Researcher: The target is the beta-glucoside-specific PTS system IIABC component from Bacilli, or possibly one domain of it. Its sequence: MGGFIATYLFGIPKDAKEKADNYGKSVQMETIQPTLRVVTTPEFSSSTIASPLEGNVKELSTIEDEVFSSGMLGKGVAIEPDNGDVVSPVAGVVTTVFPTKHAIGLTSDDGVEILIHIGMDTVGLNGEAFESFVKQNDRVKKGDLLVRADLSKIKAAGLSIITPVVITNSDTYRKIIISHGGKISKGQEIITVKA
The binder is a nanobody, numbered like the target straight along its chain. Starting sequence: QVQLQESGGGLVQPGGSLRLSCAASGRISSSDDMSWFRQAPGKEREFVAVAFGGNGRTFYADSVQGRFTVSRDDAKNTVYLQMNSLKPEDTAVYYCAIVNILTLGSGNLYWGQGTQVTVSS

Modelled complex:
């Protein structure tokens, strides 16, 4: 359970639940965390995160958006994508799909919490340009298609396609290592976290 | 829209402590993330600490880890920054900032006016 999950799954504060109802389904929508009691986080374990996108890896600090570039949401990378197929960086569970499908949250089987935010200001497209192939609580394997983004439509709207990939529970790890810079393929190892 | 007002800044000797407060009003939710940034003269604004909405988790810039503590009181819509073991390098204008969760990734940090912290002997 991370702050990101509680924030997006509408679980903990009452007013967060009210906001979720304003965006869609009834208050009886199941936001159940899918793992029963099986989360293994061995002491000194390391976990690897694959790139969810094909493109060019850049430092988060180079993004003009201070929410991401400041590191306040966690450590990670930015990817300038060559195409709009967004695949799972991990085996795990889809913990949230934003209503406008421009962002998706995952929790790996090893407990790594990941946010993929496709483009900048793309919440404003109201779901135009995004097609989700998953829903909250789906189990996924590394490489499974999550979202298809129409990069041409995003660019036509005057918006950046640069895509942060952040570890939202960065505070729980002793070390987070960027394994690759520059050109990256989907599925190629990009981030290593060490407990 | 959100309005933010910082207080608690001042002059303090190295090794001293200060507690900053930031009161928020307007369209704010306990699920919004409340944070502190700072800007020293001639430098870019930098992240200091965040109190995430919901479950009370916090996150800190490496430069302040172990010395600063961020906390929030959702009933008062207020975020605090307890600054201990202050160093001259901590001299800056400290800004409160809130991220609207509905516009995440849009650069929509709502900013206060800032409060000056000066650490010098």
């Amino acid at each position: 359970m991370g702050g990101f999950i509680a924030t997006y799954l509408f679980g903990i504060p009452k007013d967060a639940k009210e906001k979720a109802d304003n965006y869609g389904k009834s208050v009886q929508m199941e936001t159940i965390q899918p793992t029963l009691r099986v989360v293994t986080t061995p002491e000194f374990s390391s976990s690897t995160i694959a790139s969810p996108l094909e493109g060019n890896v850049k430092e988060l600090s180079t993004i003009e958006d201070e929410v991401f570039s400041s590191g306040m949401l966690g450590k990670g990378v930015a990817i300038e994508p060559d195409n709009g197929d967004v695949v799972s960086p991990v085996a795990g569970v889809v913990t949230t799909v934003f209503p406008t499908k421009h962002a998706i949250g995952l929790t790996s089987d090893d407990g790594v919490e990941i946010l993929i935010h496709i483009g900048m200001d793309t919440v404003g497209l109201n779901g135009e340009a995004f097609e989700s192939f998953v829903k909250q609580n789906d189990r996924v394997k590394k490489g499974d298609l999550l979202v298809r983004a129409d990069l041409s439509k995003i660019k036509a709207a005057g918006l950046s396609i640069i895509t942060p990939v952040v570890i939202t529970n960065s505070d729980t790890y002793r070390k987070i290592i960027i394994s690759h810079g520059g050109k990256i393929s989907k599925g190629q190892e990009i981030i290593t976290v060490k407990a | 829209q959100v309005q933010l007002q910082e207080s608690g800044g001042g002059l303090v000797q190295p090794g001293g402590s200060l507690r900053l407060s930031c009161a928020a009003s307007g369209r704010i939710s306990s699920s919004d993330d409340m944070s502190w940034f700072r800007q020293a003269p001639g430098k870019e604004r930098e992240f200091v600490a965040v109190a995430f909405g919901g479950n009370g988790r916090t996150f800190y810039a490496d430069s302040v880890q172990g010395r600063f503590t961020v906390s929030r009181d959702d009933a008062k819509n207020t975020v605090y920054l307890q600054m201990n073991s202050l160093k001259p390098e901590d001299t800056a204008v400290y800004y409160c900032a809130i991220v609207n969760i509905l516009t995440l990734g849009s650069g929509n940090l709502y900013w206060g006016q800032g409060t000056q912290v000066t650490v010098s002997s």
Structures and binding outcomes here are all computed, not measured, and only experiments could confirm them. The first round is R57S, in CDR2. Where does that variant stand relative to the baseline in binding the target?

Modeller: Far behind it, by prediction, so the starting design remains the baseline. The binder's R57 forms salt bridges with the target's E113 and D171 and packs against N169. With S57, the prediction settles on no dependable placement. Serine is short and uncharged, so it can't replace those salt bridges, which may be part of the loss.

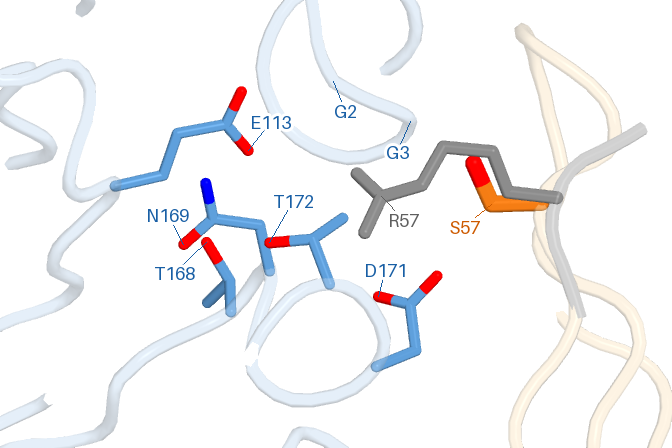
R57S, with the old side chain in gray, the new one in orange and target residues including E113, N169 and D171 in blue, the variant laid onto the earlier design's pose. Only one of the repeated predictions is pictured each time, with dashes for its possible hydrogen bonds; the text goes by what most predictions agree on, which may be fewer bonds.

Researcher: Next is F52L, also in CDR2. What does it do to affinity for the target?

Modeller: It is predicted to reduce it greatly, and the baseline stays put. F52 only grazes the target's M72 and L73, yet with L52 no trustworthy arrangement emerges. Leucine is still greasy but lacks the aromatic ring, which may matter here. Contacts that slight don't really account for so large a drop.

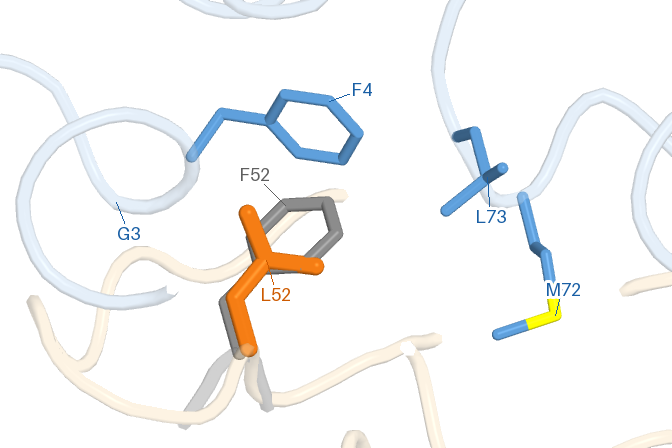
F52L beside target residues M72 and L73, the variant laid onto the earlier design's pose.

Researcher: Moving to CDR3, what's the verdict on L102V?

Modeller: Unfavourable, with much weaker predicted binding; the baseline is unchanged. L102 has only marginal contact with the target's Y23 and V123, and V102 yields no reliable pose. Valine is a little smaller, but the contacts don't explain why that should cost so much.

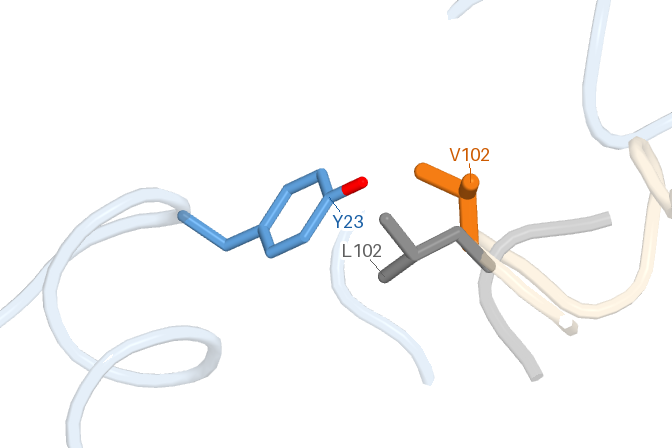
L102V beside target residue Y23, the variant laid onto the earlier design's pose.

Researcher: And the larger option at that position: would ordering L102F give me a better binder than I have now?

Modeller: No, a much worse one, according to the prediction, so L102 stays. The starting point is the same light touch on Y23 and V123, and F102 also leaves the complex without a credible placement. Phenylalanine adds bulk and an aromatic ring, but again the contacts don't show why it fails.

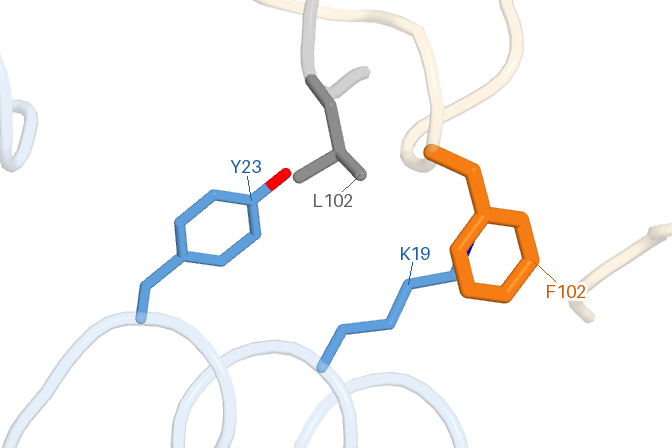
L102F beside target residues K19 and Y23, the variant laid onto the earlier design's pose.

Researcher: Back in CDR2, where does N55D stand relative to the baseline?

Modeller: Well behind it, in the computed ranking, and the baseline holds. N55 just brushes the target's G3, and D55 gives no pose worth relying on. The substitution swaps a neutral polar side chain for a negatively charged one of similar size, so the new charge is the likeliest culprit, though the contacts don't prove it.

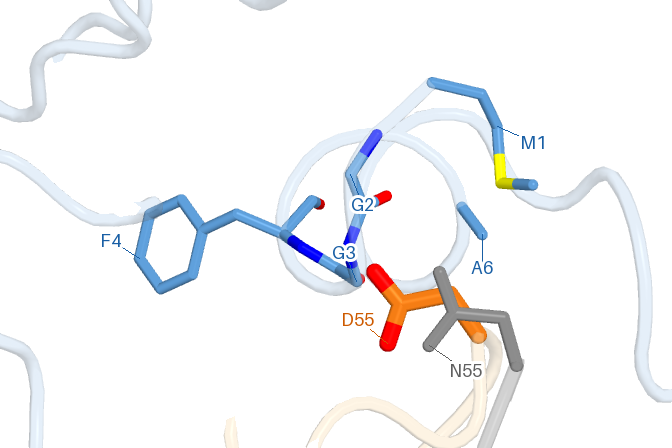
N55D beside target residues including G2, G3 and F4, the variant laid onto the earlier design's pose.

Researcher: CDR1 hasn't been touched yet. What does D33L do to affinity?

Modeller: It is predicted to raise it, so D33L joins the baseline. D33 hardly meets the target's M72 and L73, whereas L33 packs against M72. A greasy side chain should suit methionine better than a charged one does. The pose also shifts: F52 now packs on F10, N55 on G11 and I101 on A6, while V99 loses its packing on M72. The gain may owe as much to that shift as to L33's own contact.

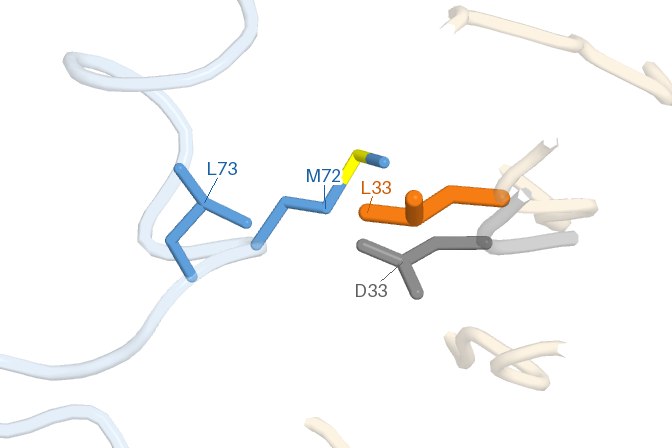
D33L beside target residues M72 and L73.

Researcher: With D33L in the baseline, what's the verdict on S106G in CDR3?

Modeller: Neutral: predicted binding is about the same, so S106 is kept. Its side chain hydrogen-bonds to the target's D121. Glycine has no side chain to do that, and G106 only skims D65 and D121. That hydrogen bond probably contributes little overall.

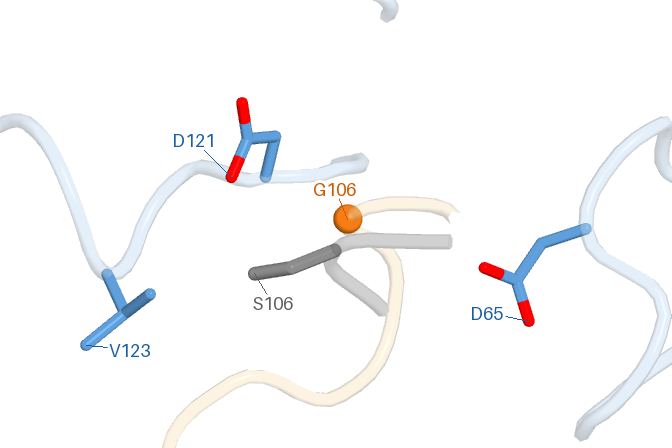
S106G beside target residues D65, D121 and V123.

Researcher: Returning to position 57, would ordering R57A give me a better binder?

Modeller: No, a far worse one, the prediction says, so the arginine remains. In this baseline R57 packs on the target's F10 and N169, forms a salt bridge with E113, and hydrogen-bonds through its side chain to the backbone of T168. A57 keeps no steady contact with the target. The pose shifts too, and the packing of F52 on F10, N55 on G11 and I101 on A6 disappears. Alanine has neither the reach nor the charge to stand in for arginine, which may be what unsettles the rest.

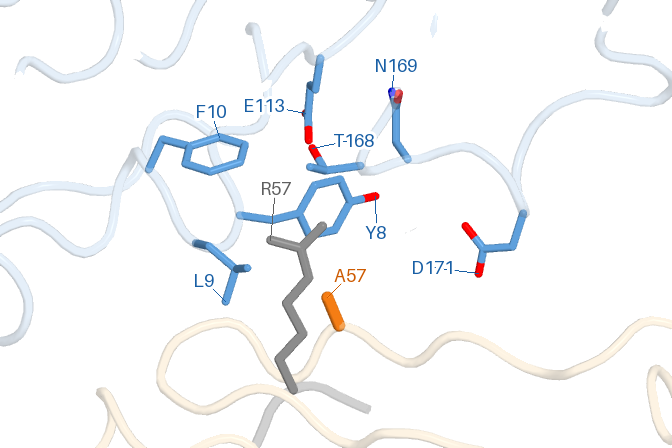
R57A beside target residues including F10, E113, T168 and N169.

Researcher: Where does F52K stand relative to the baseline?

Modeller: Behind it, as modelled, so F52 stays. F52 packs on the target's F10. K52 actually looks busier: it packs on M72 and L73, hydrogen-bonds to the backbone of T168 and forms a salt bridge with D171. But the whole pose is different, so these contacts come with a changed interface. They don't explain the weaker result; losing the aromatic packing on F10 may be part of it.

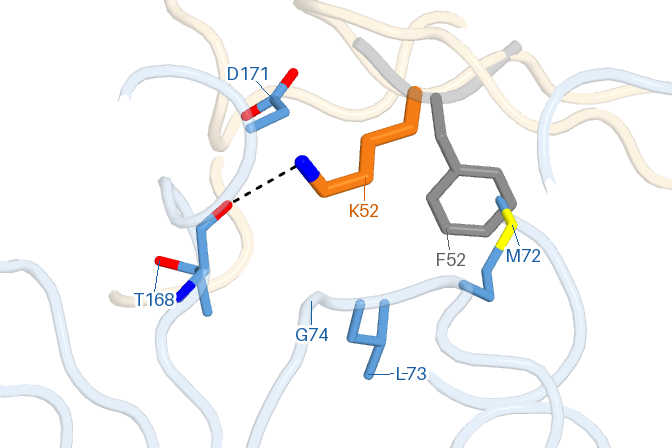
F52K beside target residues including M72, L73, T168 and D171, the old binder laid onto the new pose.

Researcher: In CDR3 again, what does G105W do to affinity?

Modeller: It lowers it sharply, by prediction, and the baseline is unchanged. G105 shares a backbone-to-backbone hydrogen bond with the target's D121. With W105 no dependable pose appears. Tryptophan is the largest side chain there is and glycine has none, so crowding is a reasonable inference.

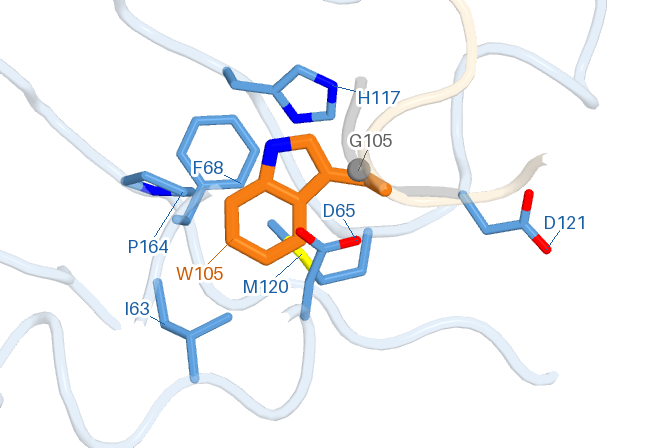
G105W beside target residues including D65, F68, H117 and D121, the variant laid onto the earlier design's pose.

Researcher: What's the verdict on G53K, in CDR2?

Modeller: Unfavourable, with weaker predicted binding, so G53 is retained. The glycine barely meets the target's I12, and K53 adds no more than a faint touch on P13. Meanwhile N55 loses its packing on G11. A long, charged side chain gains little beside isoleucine and proline, and it may disturb its neighbour.

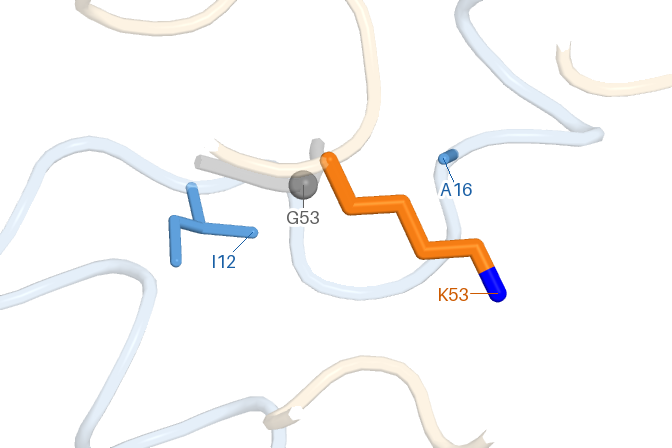
G53K beside target residues I12 and A16.

Researcher: Position 102 once more, now in the D33L baseline. Would ordering L102Y give me a better binder?

Modeller: Yes, a better one, in the model's estimate, and L102Y joins D33L in the baseline. L102 here packs on the target's G2 and I5. Y102 keeps both contacts, and its side chain adds hydrogen bonds to the backbone of M1 and G2. Elsewhere R57 gains packing on I12 and L109 loses its packing on E66. Tyrosine's mix of aromatic ring and polar hydroxyl plausibly suits this spot.

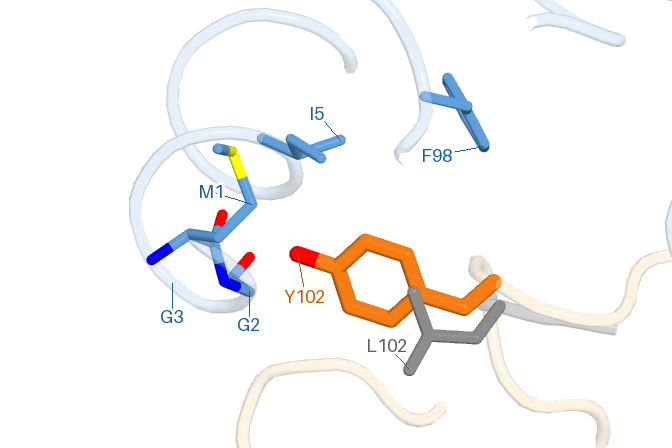
L102Y beside target residues including M1, G2 and I5.

Researcher: With both substitutions in place, where does S35H in CDR1 stand?

Modeller: Far behind the baseline, on the computed ranking, so S35 stays. It lies lightly against the target's M72, and H35 leaves no convincing pose. Histidine is much bulkier than serine, so there may simply be too little room.

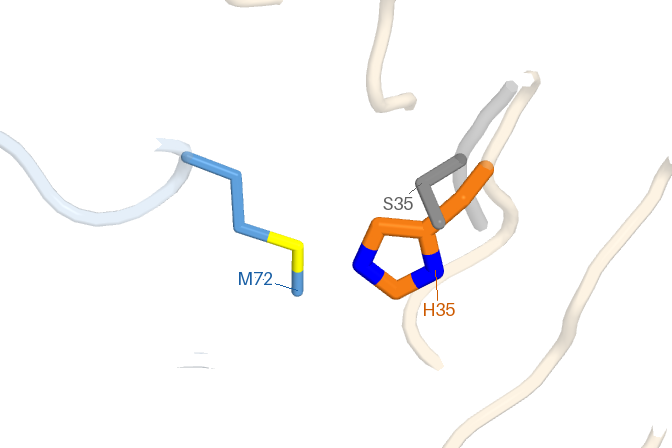
S35H beside target residue M72.

Researcher: What does G105R do to affinity?

Modeller: It is expected to cut it severely, and G105 is kept. The glycine makes only slight contact with the target's D65, V67 and D121. R105 packs on D121 and forms a salt bridge with it, which sounds attractive, yet R57 loses its packing on I12. The added salt bridge evidently doesn't rescue the design; as with tryptophan, the bulk may be the problem.

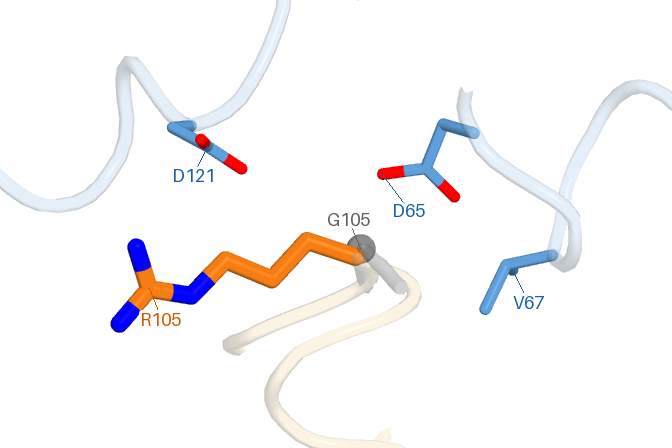
G105R beside target residues D65, V67 and D121.

Researcher: Last substitution: what's the verdict on R57G?

Modeller: Neutral: binding is predicted to be about the same, so the baseline keeps R57. That is surprising, because R57 packs on the target's F10, G11, I12 and N169, forms a salt bridge with E113, and hydrogen-bonds to the backbone of F10 and T168. G57 merely grazes V39. But the pose shifts: F52 packs on L73, S106 on D121 and L109 on E66, while Y102 loses its hydrogen bond to M1 and its packing on I5. The new contacts may offset the lost ones.

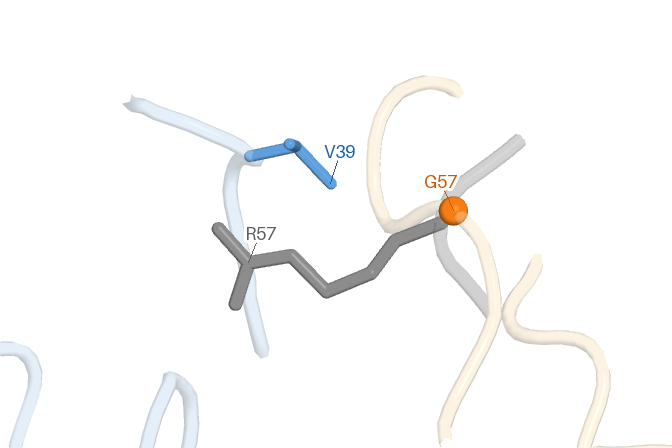
R57G beside target residue V39, the old binder laid onto the new pose.

Researcher: So which design finishes on top?

Modeller: The starting nanobody with D33L + L102Y, predicted to bind far better than the original. Its sequence: QVQLQESGGGLVQPGGSLRLSCAASGRISSSDLMSWFRQAPGKEREFVAVAFGGNGRTFYADSVQGRFTVSRDDAKNTVYLQMNSLKPEDTAVYYCAIVNIYTLGSGNLYWGQGTQVTVSS

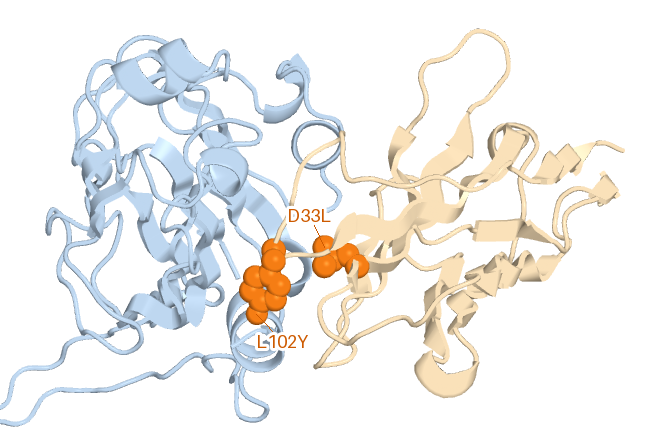
The whole final complex, with the target in pale blue, the binder in pale orange and the side chains changed at positions 33 and 102 as orange spheres.

Researcher: What, then, does this target want from a binder?

Modeller: The predictions favor greasy side chains around the target's M72. L33 packs there alongside F37, F47, V50 and F59, and L104 fills a similar role against V67, F68 and L73. Of these, only position 33 was tested.

At 102 they favor tyrosine, which can pack on G2 and I5 and hydrogen-bond to the backbone nearby. Valine and phenylalanine both fell short, but in the starting design, before D33L, so the comparison isn't clean.

At 52 they favor phenylalanine: neither leucine nor lysine matched it. At 57, arginine is the safer choice, since serine and alanine lost badly in earlier baselines. Glycine held level in the latest one, so arginine isn't strictly essential.

Charge is also matched at the edges, where R45 pairs with E66 and D62 with K75, though neither was varied.

As for what to avoid, the predictions disfavor bulk at G105 and S35, lysine at G53 and a negative charge at N55. Position 106 tolerates serine or glycine. And a new salt bridge is no guarantee: F52K and G105R each gained one and still lost ground.